How can a pair of helices grip a surface made largely of polar and charged side chains? The site on this cystatin domain-containing protein from Ancylostoma ceylanicum consists mostly of strands and loops, with a few hydrocarbon side chains among threonines, lysines and glutamates. A binder must make up for the water it strips from any polar group it covers.

Target sequence: MKTLVVILALCGLAYATNCPNLSEITKEDIDNVNTVALVTVSHAKGNVYKLNYAKYFDVTKTPPPTEYEHSRTLTIECGNKLEDFDYILGCKTETIDCKFARRYDKLTPEEKKLLKIEQ

Starting design, a 65-residue minibinder: LIEQIRRLTRGYRRGMAILREQKRRLRALGAGDEEIQEGIEVIEEVEREDEREYRRRLRALLRAA

Co-folded model of the target and the binder:
Amino acid sequence: MKTLVVILALCGLAYATNCPNLSEITKEDIDNVNTVALVTVSHAKGNVYKLNYAKYFDVTKTPPPTEYEHSRTLTIECGNKLEDFDYILGCKTETIDCKFARRYDKLTPEEKKLLKIEQ
Amino acid sequence: LIEQIRRLTRGYRRGMAILREQKRRLRALGAGDEEIQEGIEVIEEVEREDEREYRRRLRALLRAA
């Protein structure tokens, strides 16, 4: 217990790696985040992406923000690459801890049901 | 008026804190890496844009008072 805490502090990255999963969204994925949003992604440079937020989905335990007071950048720390498309982005803590990024145009009917998107 | 200024300033400060944390994480990944440095430069550009926009909106609120 104490050893684990010391090891995490000594690794130089005291926080979870910002590495959103790109695969199909599950119910568990949604339960593990505080916000779920539709964003338009533009690759800027390196592993940094610019985000344009279109809307929040009211599918999490936390009510969606009434104003878009959030970072306009996403830095991915694991080699995953995003494309210049619309994504469903799920984050626990702003854009510094995102759990999934799913291309909007690849959503299955089941995923659309989870997101309460009319088909 | 005062509440509008507080909300504007809070949003600006929160956004800047996120940008600074992203730069810190990029530097930890590889400060000498050219691709990483390019990402840092993007974030610094966004910092400058957000500061200019904050100043513009703050001035507009103060003029409306």
């Amino acid at each position: 217990m104490k050893t684990l805490v010391v090891i995490l502090a000594l690794c130089g990255l005291a926080y979870a790696t910002n590495c959103p999963n790109l695969s199909e969204i599950t119910k568990e994925d949604i339960d593990n985040v505080n916000t779920v949003a539709l964003v338009t992604v533009s690759h800027a440079k390196g592993n940094v992406y610019k985000l344009n937020y279109a809307k929040y989905f009211d599918v999490t335990k936390t009510p969606p923000p009434t104003e878009y007071e959030h970072s306009r950048t996403l830095t991915i720390e694991c080699g995953n690459k995003l494309e210049d498309f619309d994504y469903i982005l799920g984050c626990k803590t702003e854009t510094i801890d995102c759990k999934f990024a799913r291309r909007y145009d690849k959503l299955t009917p089941e995923e659309k049901k989870l997101l309460k998107i009319e088909q | 008026l005062i509440e509008q200024i507080r909300r504007l300033t809070r949003g600006y400060r929160r956004g800047m804190a996120i940008l600074r944390e992203q730069k810190r994480r990029l530097r930890a990944l590889g400060a000498g890496d050219e691709e990483i440095q390019e990402g840092i430069e993007v974030i610094e550009e966004v910092e400058r844009e957000d500061e200019r926009e904050y100043r513009r909106r703050l001035r507009a609120l103060l003029r409306a008072a």

All structures here are computed, and each effect on binding is a judgment drawn from how a prediction model rates the interface, with nothing measured. Every change is made to the binder, and each trial is built on and compared with the best design so far.

## Trial 1: L29R

Leu29, on the binder's first helix, rests against target Glu77. With arginine there, the design ranks worse. Arg29 still touches Glu77 but forms no salt bridge, and binder Arg25 loses its packing against that glutamate, so the arginines may crowd each other.

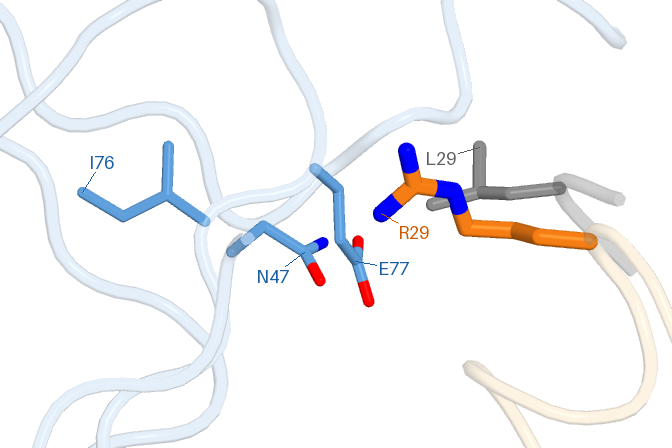
L29R near target Asn47, Ile76 and Glu77, with the old side chain gray, the new one orange and target residues blue. Each close-up shows one of several predicted models, with close polar atoms joined by dashes; some don't hold up in repeat predictions, and the text doesn't count them.

## Trial 2: E35I

On the second helix, Glu35 touches target Gly46 and forms a salt bridge with target Lys81. Isoleucine leaves predicted affinity about level and is not kept. It holds the Gly46 contact without the bridge, suggesting that this charge pair adds little.

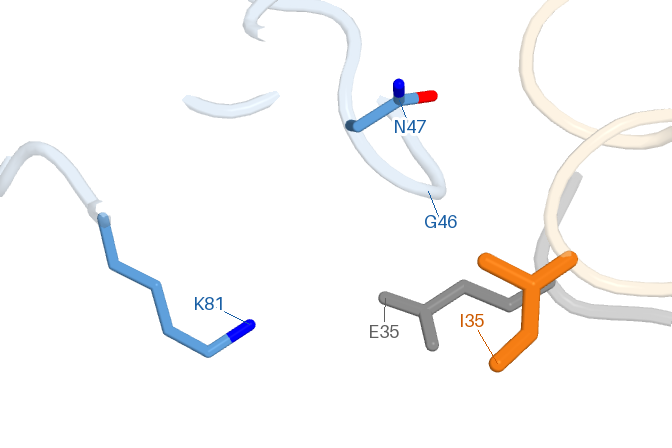
E35I beside target Gly46, Asn47 and Lys81.

## Trial 3: I18V, L19A, R25M

Ile18 lies against target Ser71, Glu94 and Ile96, and Leu19 against target Thr73. Arg25 pairs with target Glu77 and hydrogen bonds to the target backbone at Ala16 and Ile96. Predicted affinity falls steeply, and the binder cannot be placed reliably. Trimming hydrocarbon while removing polar bonds probably costs too much, though no single change can be blamed.

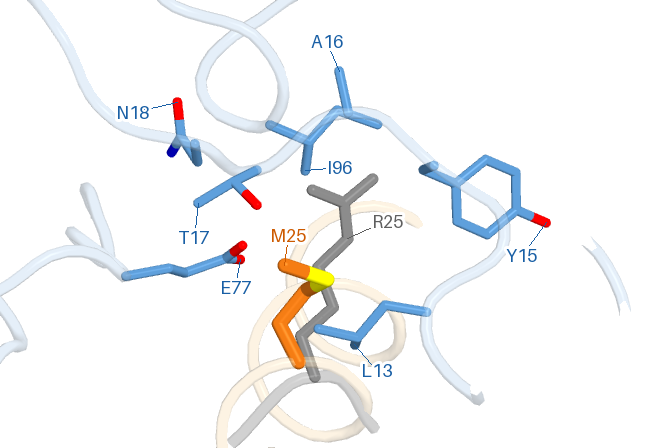
R25M laid onto the earlier pose, near target Ala16, Glu77 and Ile96.

## Trial 4: G11H, I36T, V42Y

Gly11 has no steady partner, Ile36 grazes target Asn47, and Val42 sits against target Ala44, Lys45 and Val48. The combination ranks better, and all three changes carry forward. His11 hydrogen bonds to target Glu69, Thr36 stays peripheral, and Tyr42 covers valine's patch with a larger side chain. Either the new bond or the fuller coverage could explain the gain.

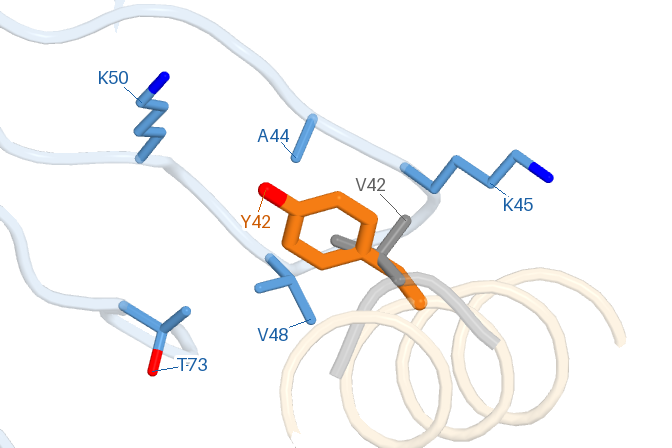
V42Y among target Ala44, Lys45, Val48, Lys50 and Thr73.

## Trial 5: Y42A

Alanine replaces the ring covering target Ala44, Lys45 and Val48. This is predicted to destabilize the complex greatly. Ala42 still reaches Lys45 and Val48 but loses Ala44. The patch, which offers the hydrocarbon stem of a lysine, seems to need more bulk than a methyl group supplies.

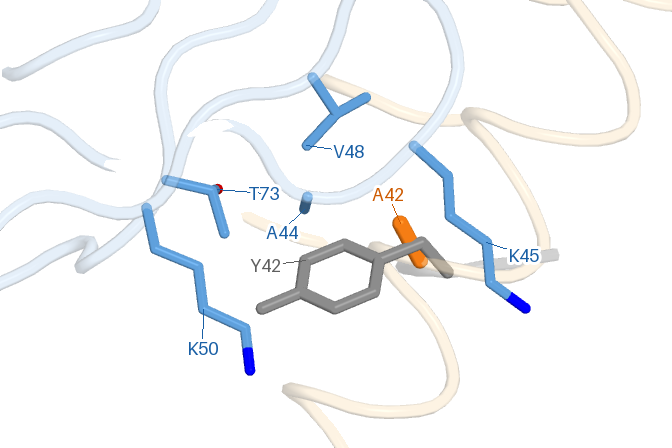
Y42A facing target Ala44, Lys45 and Val48.

## Trial 6: Q22R

Gln22 hydrogen bonds to target Thr73, including its backbone, and to target Thr95. The arginine variant ranks far worse, with no dependable binding pose. Glutamine's amide both donates and accepts hydrogen bonds, and the longer arginine side chain, which only donates, probably cannot reproduce that network.

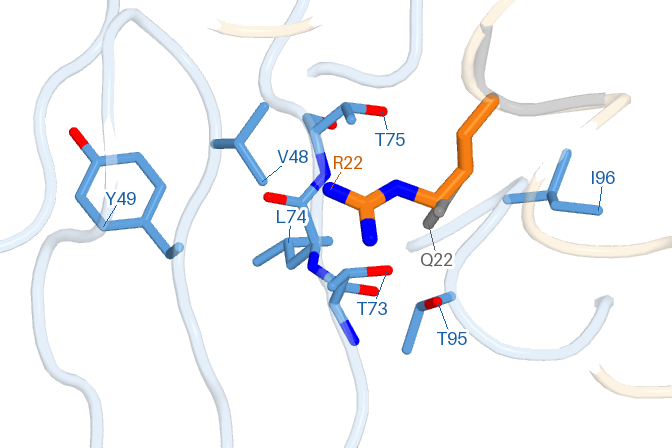
Q22R laid onto the earlier pose, near target Thr73, Thr75 and Thr95.

## Trial 7: G15L

Gly15, in the first helix, makes no lasting contact with the target. Predicted affinity rises with leucine, and the change is kept. Leu15 only brushes target Glu69, His70 and Ser71, so contacts explain little. Leucine favors a helix much more than glycine does and may steady this segment.

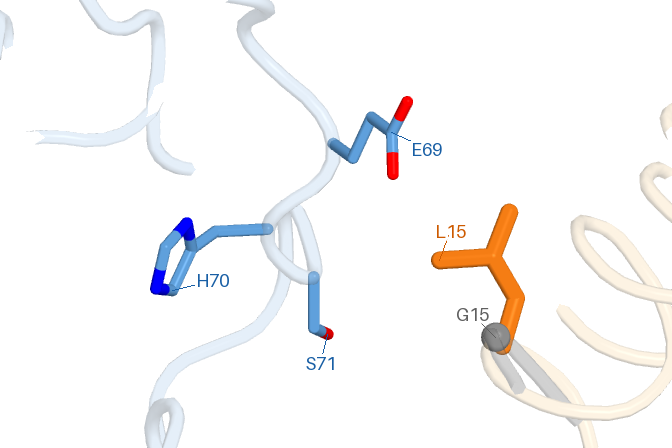
G15L beside target Glu69, His70 and Ser71.

## Trial 8: E35D

Glu35 now touches target Gly46 and Asn47 while pairing with target Lys81. Shortened to aspartate, it gives a design that ranks about the same, so glutamate stays. Asp35 retains Gly46 and the salt bridge but loses Asn47. As with isoleucine, the position looks tolerant.

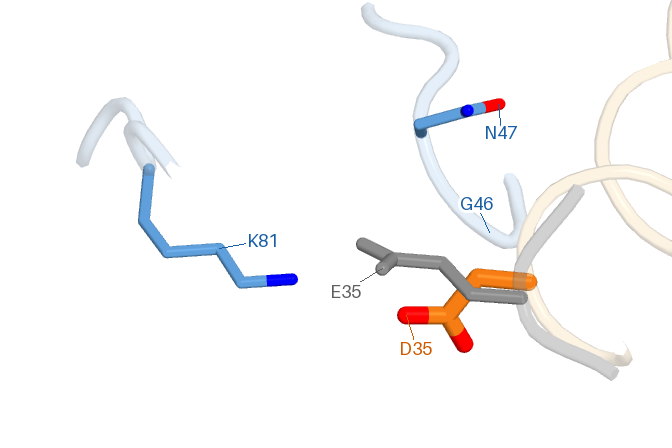
E35D near target Gly46, Asn47 and Lys81.

## Trial 9: D50Q

Asp50 forms a salt bridge with target Arg72. Neutral glutamine is predicted to destabilize the complex. Gln50 finds no steady partner, and binder Glu49 loses its own bridge to Arg72, suggesting that the neighboring acids hold this arginine together.

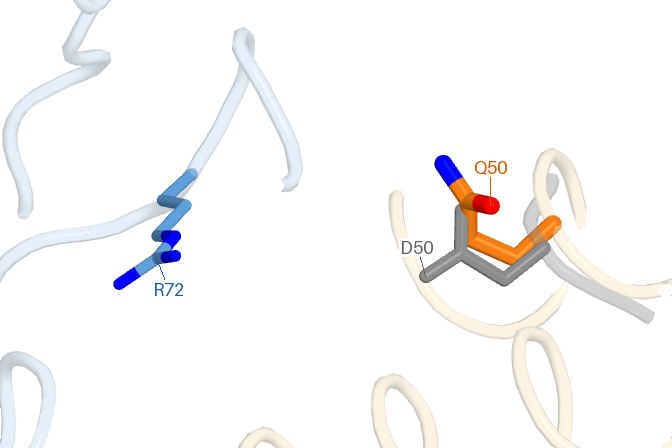
D50Q opposite target Arg72.

## Trial 10: L19N, E35V, Y42F

Leu19 touches target Thr73, Glu35 pairs with target Lys81, and Tyr42 covers target Ala44, Lys45, Val48 and Lys50. The variant ranks far worse, and its position on the target is uncertain. Since position 35 has tolerated other changes, suspicion falls on Asn19, a poor helix former, or the missing tyrosine hydroxyl, but neither is tested alone.

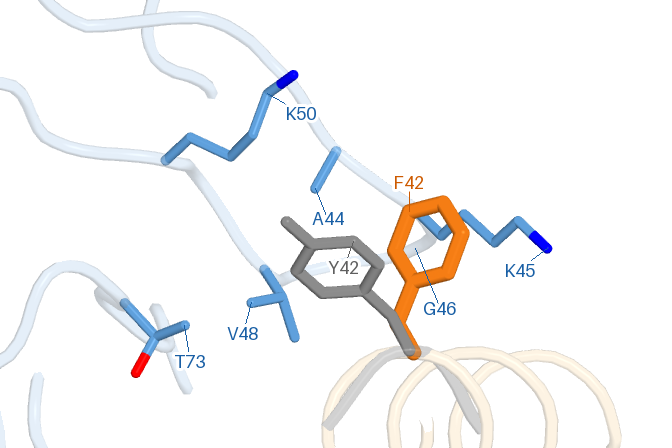
Y42F laid onto the earlier pose, near target Ala44, Lys45, Val48 and Lys50.

## Trial 11: R14K

Arg14 forms salt bridges with target Glu69 and Glu94. Predicted affinity hardly moves with lysine, and arginine is retained. Lys14 pairs only with Glu94, so a positive charge near that glutamate may be enough.

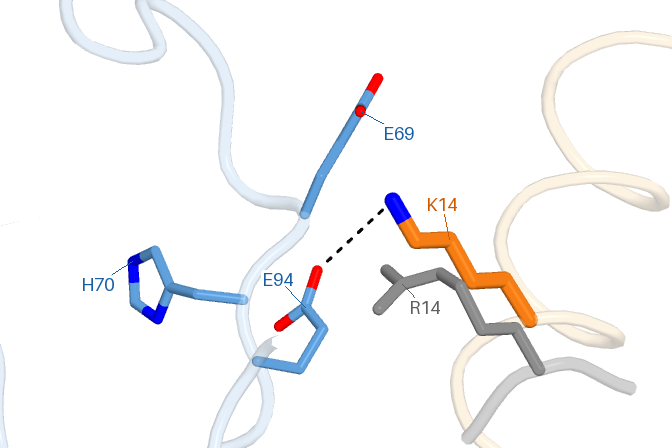
R14K near target Glu69, His70 and Glu94.

## Trial 12: L8N, H11D, L29R

Leu8 has no steady contact, His11 leans on target Glu69, and Leu29 meets target Glu77. Together the changes are predicted to destabilize the complex severely. Neither Asn8 nor Asp11 engages the target, while Arg29 still touches Glu77. L29R is already unfavorable alone, and repulsion between Asp11 and the target's acidic loop may add to the cost.

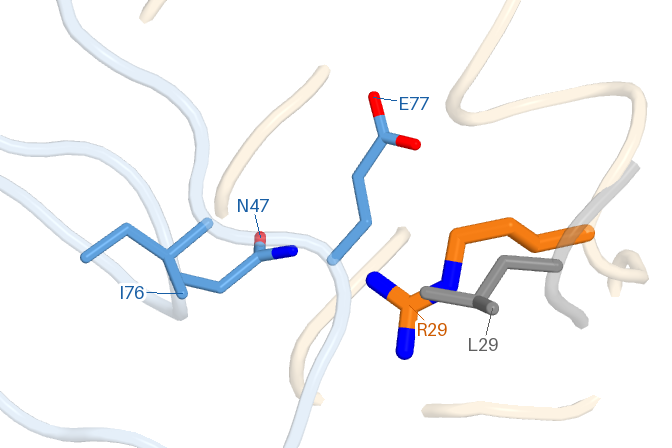
L29R beside target Asn47, Ile76 and Glu77.

## Trial 13: R24E, V46M, D50Y

Arg24 has no regular target partner, Val46 touches target Thr73, and Asp50 pairs with target Arg72. Predicted affinity falls. Met46 loses Thr73, Tyr50 merely skims target Ser71, and binder Glu49 again lets go of Arg72. The echo of D50Q points toward the lost charge, although the other changes may contribute.

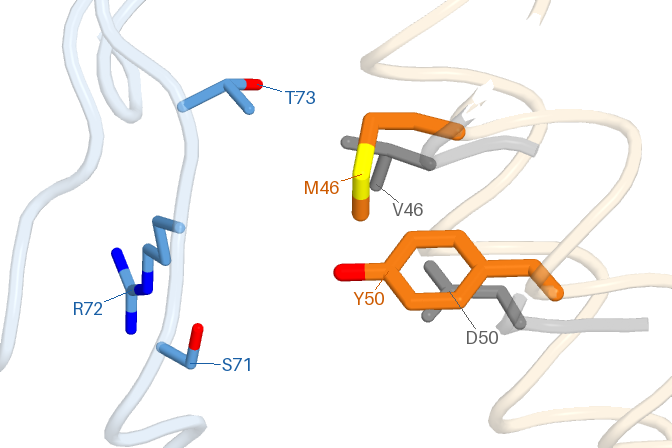
V46M and D50Y near target Ser71, Arg72 and Thr73.

## Trial 14: R24M, L26R, I43Q

Leu26 lies against target Thr75 and Ile43 against target Val48, while Arg24 makes no steady contact. This design ranks far worse, and no trustworthy pose emerges. Putting charged or polar groups into hydrocarbon contacts plausibly strips them of water without supplying new partners.

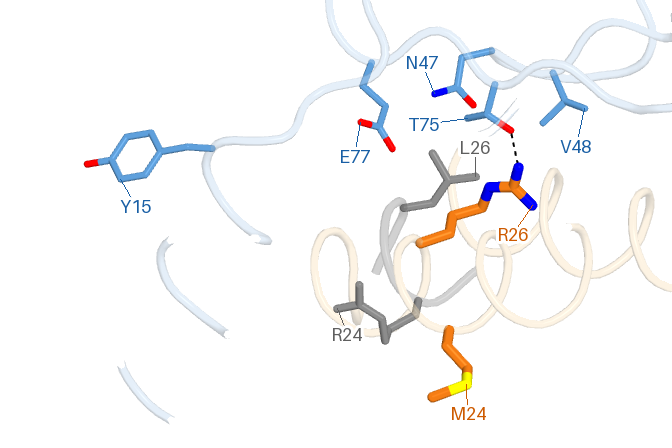
L26R and R24M with target Tyr15, Val48, Thr75 and Glu77.

## Trial 15: L26F

Here only Leu26, the neighbor of target Thr75, changes. Predicted affinity falls sharply, and the binder has no reliable placement. Phenylalanine is hydrophobic too, so the likely problem is shape: a broad, rigid ring may not fit where leucine does.

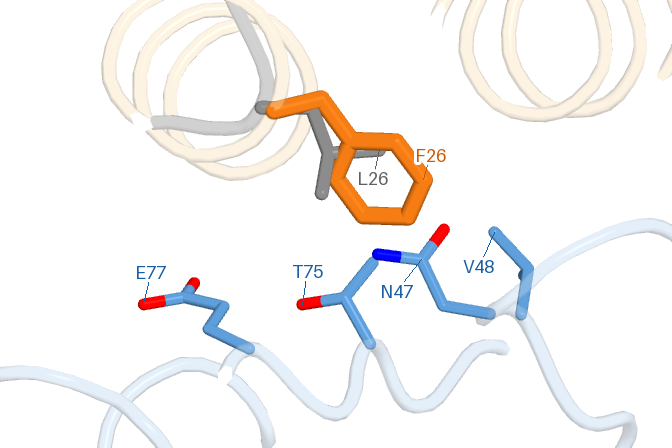
L26F laid onto the earlier pose, near target Val48, Thr75 and Glu77.

## Trial 16: L19H

Leu19 rests on target Thr73. Histidine is predicted to stabilize the complex and is carried forward. His19 hydrogen bonds to target Ser71, and farther along the helix, Arg7 gains a salt bridge with target Glu67 and Leu8 meets target Tyr68. A polar ring probably suits this hydroxyl-rich surface and may seat the helix better.

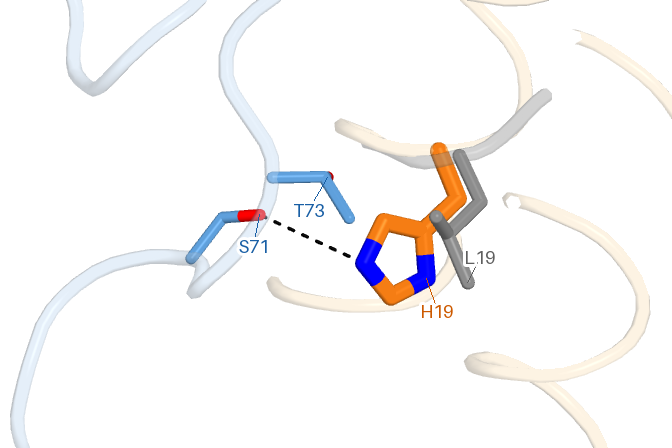
L19H beside target Ser71 and Thr73.

## Trial 17: R7M, R14Y, E49S

Arg7, Arg14 and Glu49 form salt bridges with target Glu67, Glu94 and Arg72, respectively. With all three replaced, the design ranks far worse. Met7 and Ser49 lose steady contact, while Tyr14 hydrogen bonds to Glu94. The charge pairs likely matter collectively, though their separate shares are unknown.

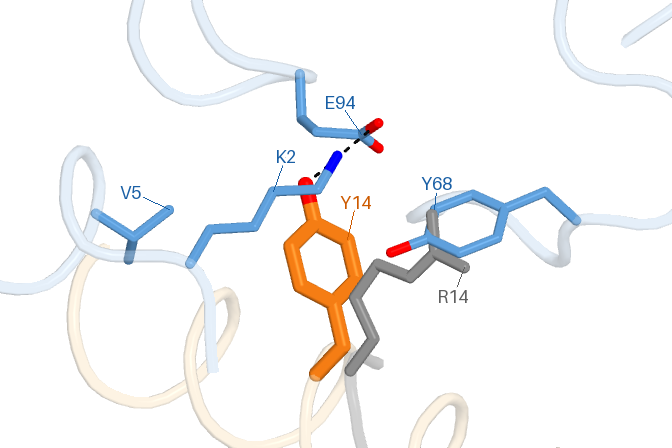
R14Y near target Lys2, Val5, Tyr68 and Glu94.

## What the predictions favor

The best design overall comes from trial 16. It carries G11H, G15L, L19H, I36T and V42Y, and ranks far better than the start.

Final sequence: LIEQIRRLTRHYRRLMAIHREQKRRLRALGAGDEETQEGIEYIEEVEREDEREYRRRLRALLRAA

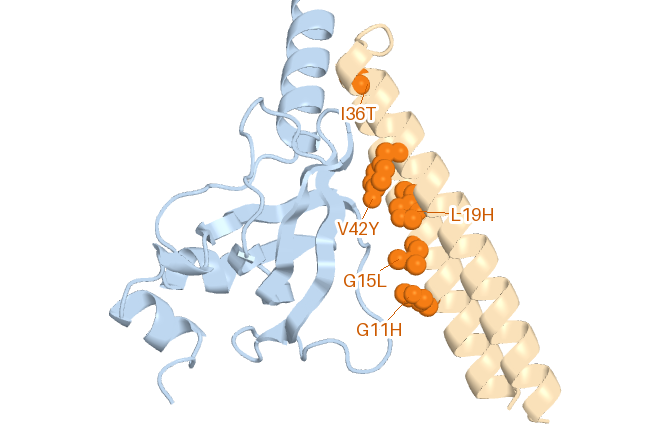
The final complex, with the target pale blue, the binder pale orange and side chains that differ from the start as orange spheres.

On the binder's first helix, the predictions favor hydrogen bonding partners for the target's hydroxyls: Gln22 for target Thr73 and Thr95, and His19 for target Ser71. Aliphatic side chains surround them, with Ile18 at target Ile96, Leu26 at target Thr75, Leu29 at target Glu77, and leucine preferred over glycine at position 15. On the second helix, they favor a large side chain, here Tyr42, over target Ala44, Lys45 and Val48.

Complementary charges complete the modelled interface. Binder Asp50 and Glu49 hold target Arg72, while binder Arg7 and Arg14 meet target Glu67 and Glu94. Lysine also serves at position 14, and position 35 accepts isoleucine or aspartate. The predictions argue against arginine at 22 or 29, phenylalanine at 26, alanine at 42, and removing the negative charge at 50.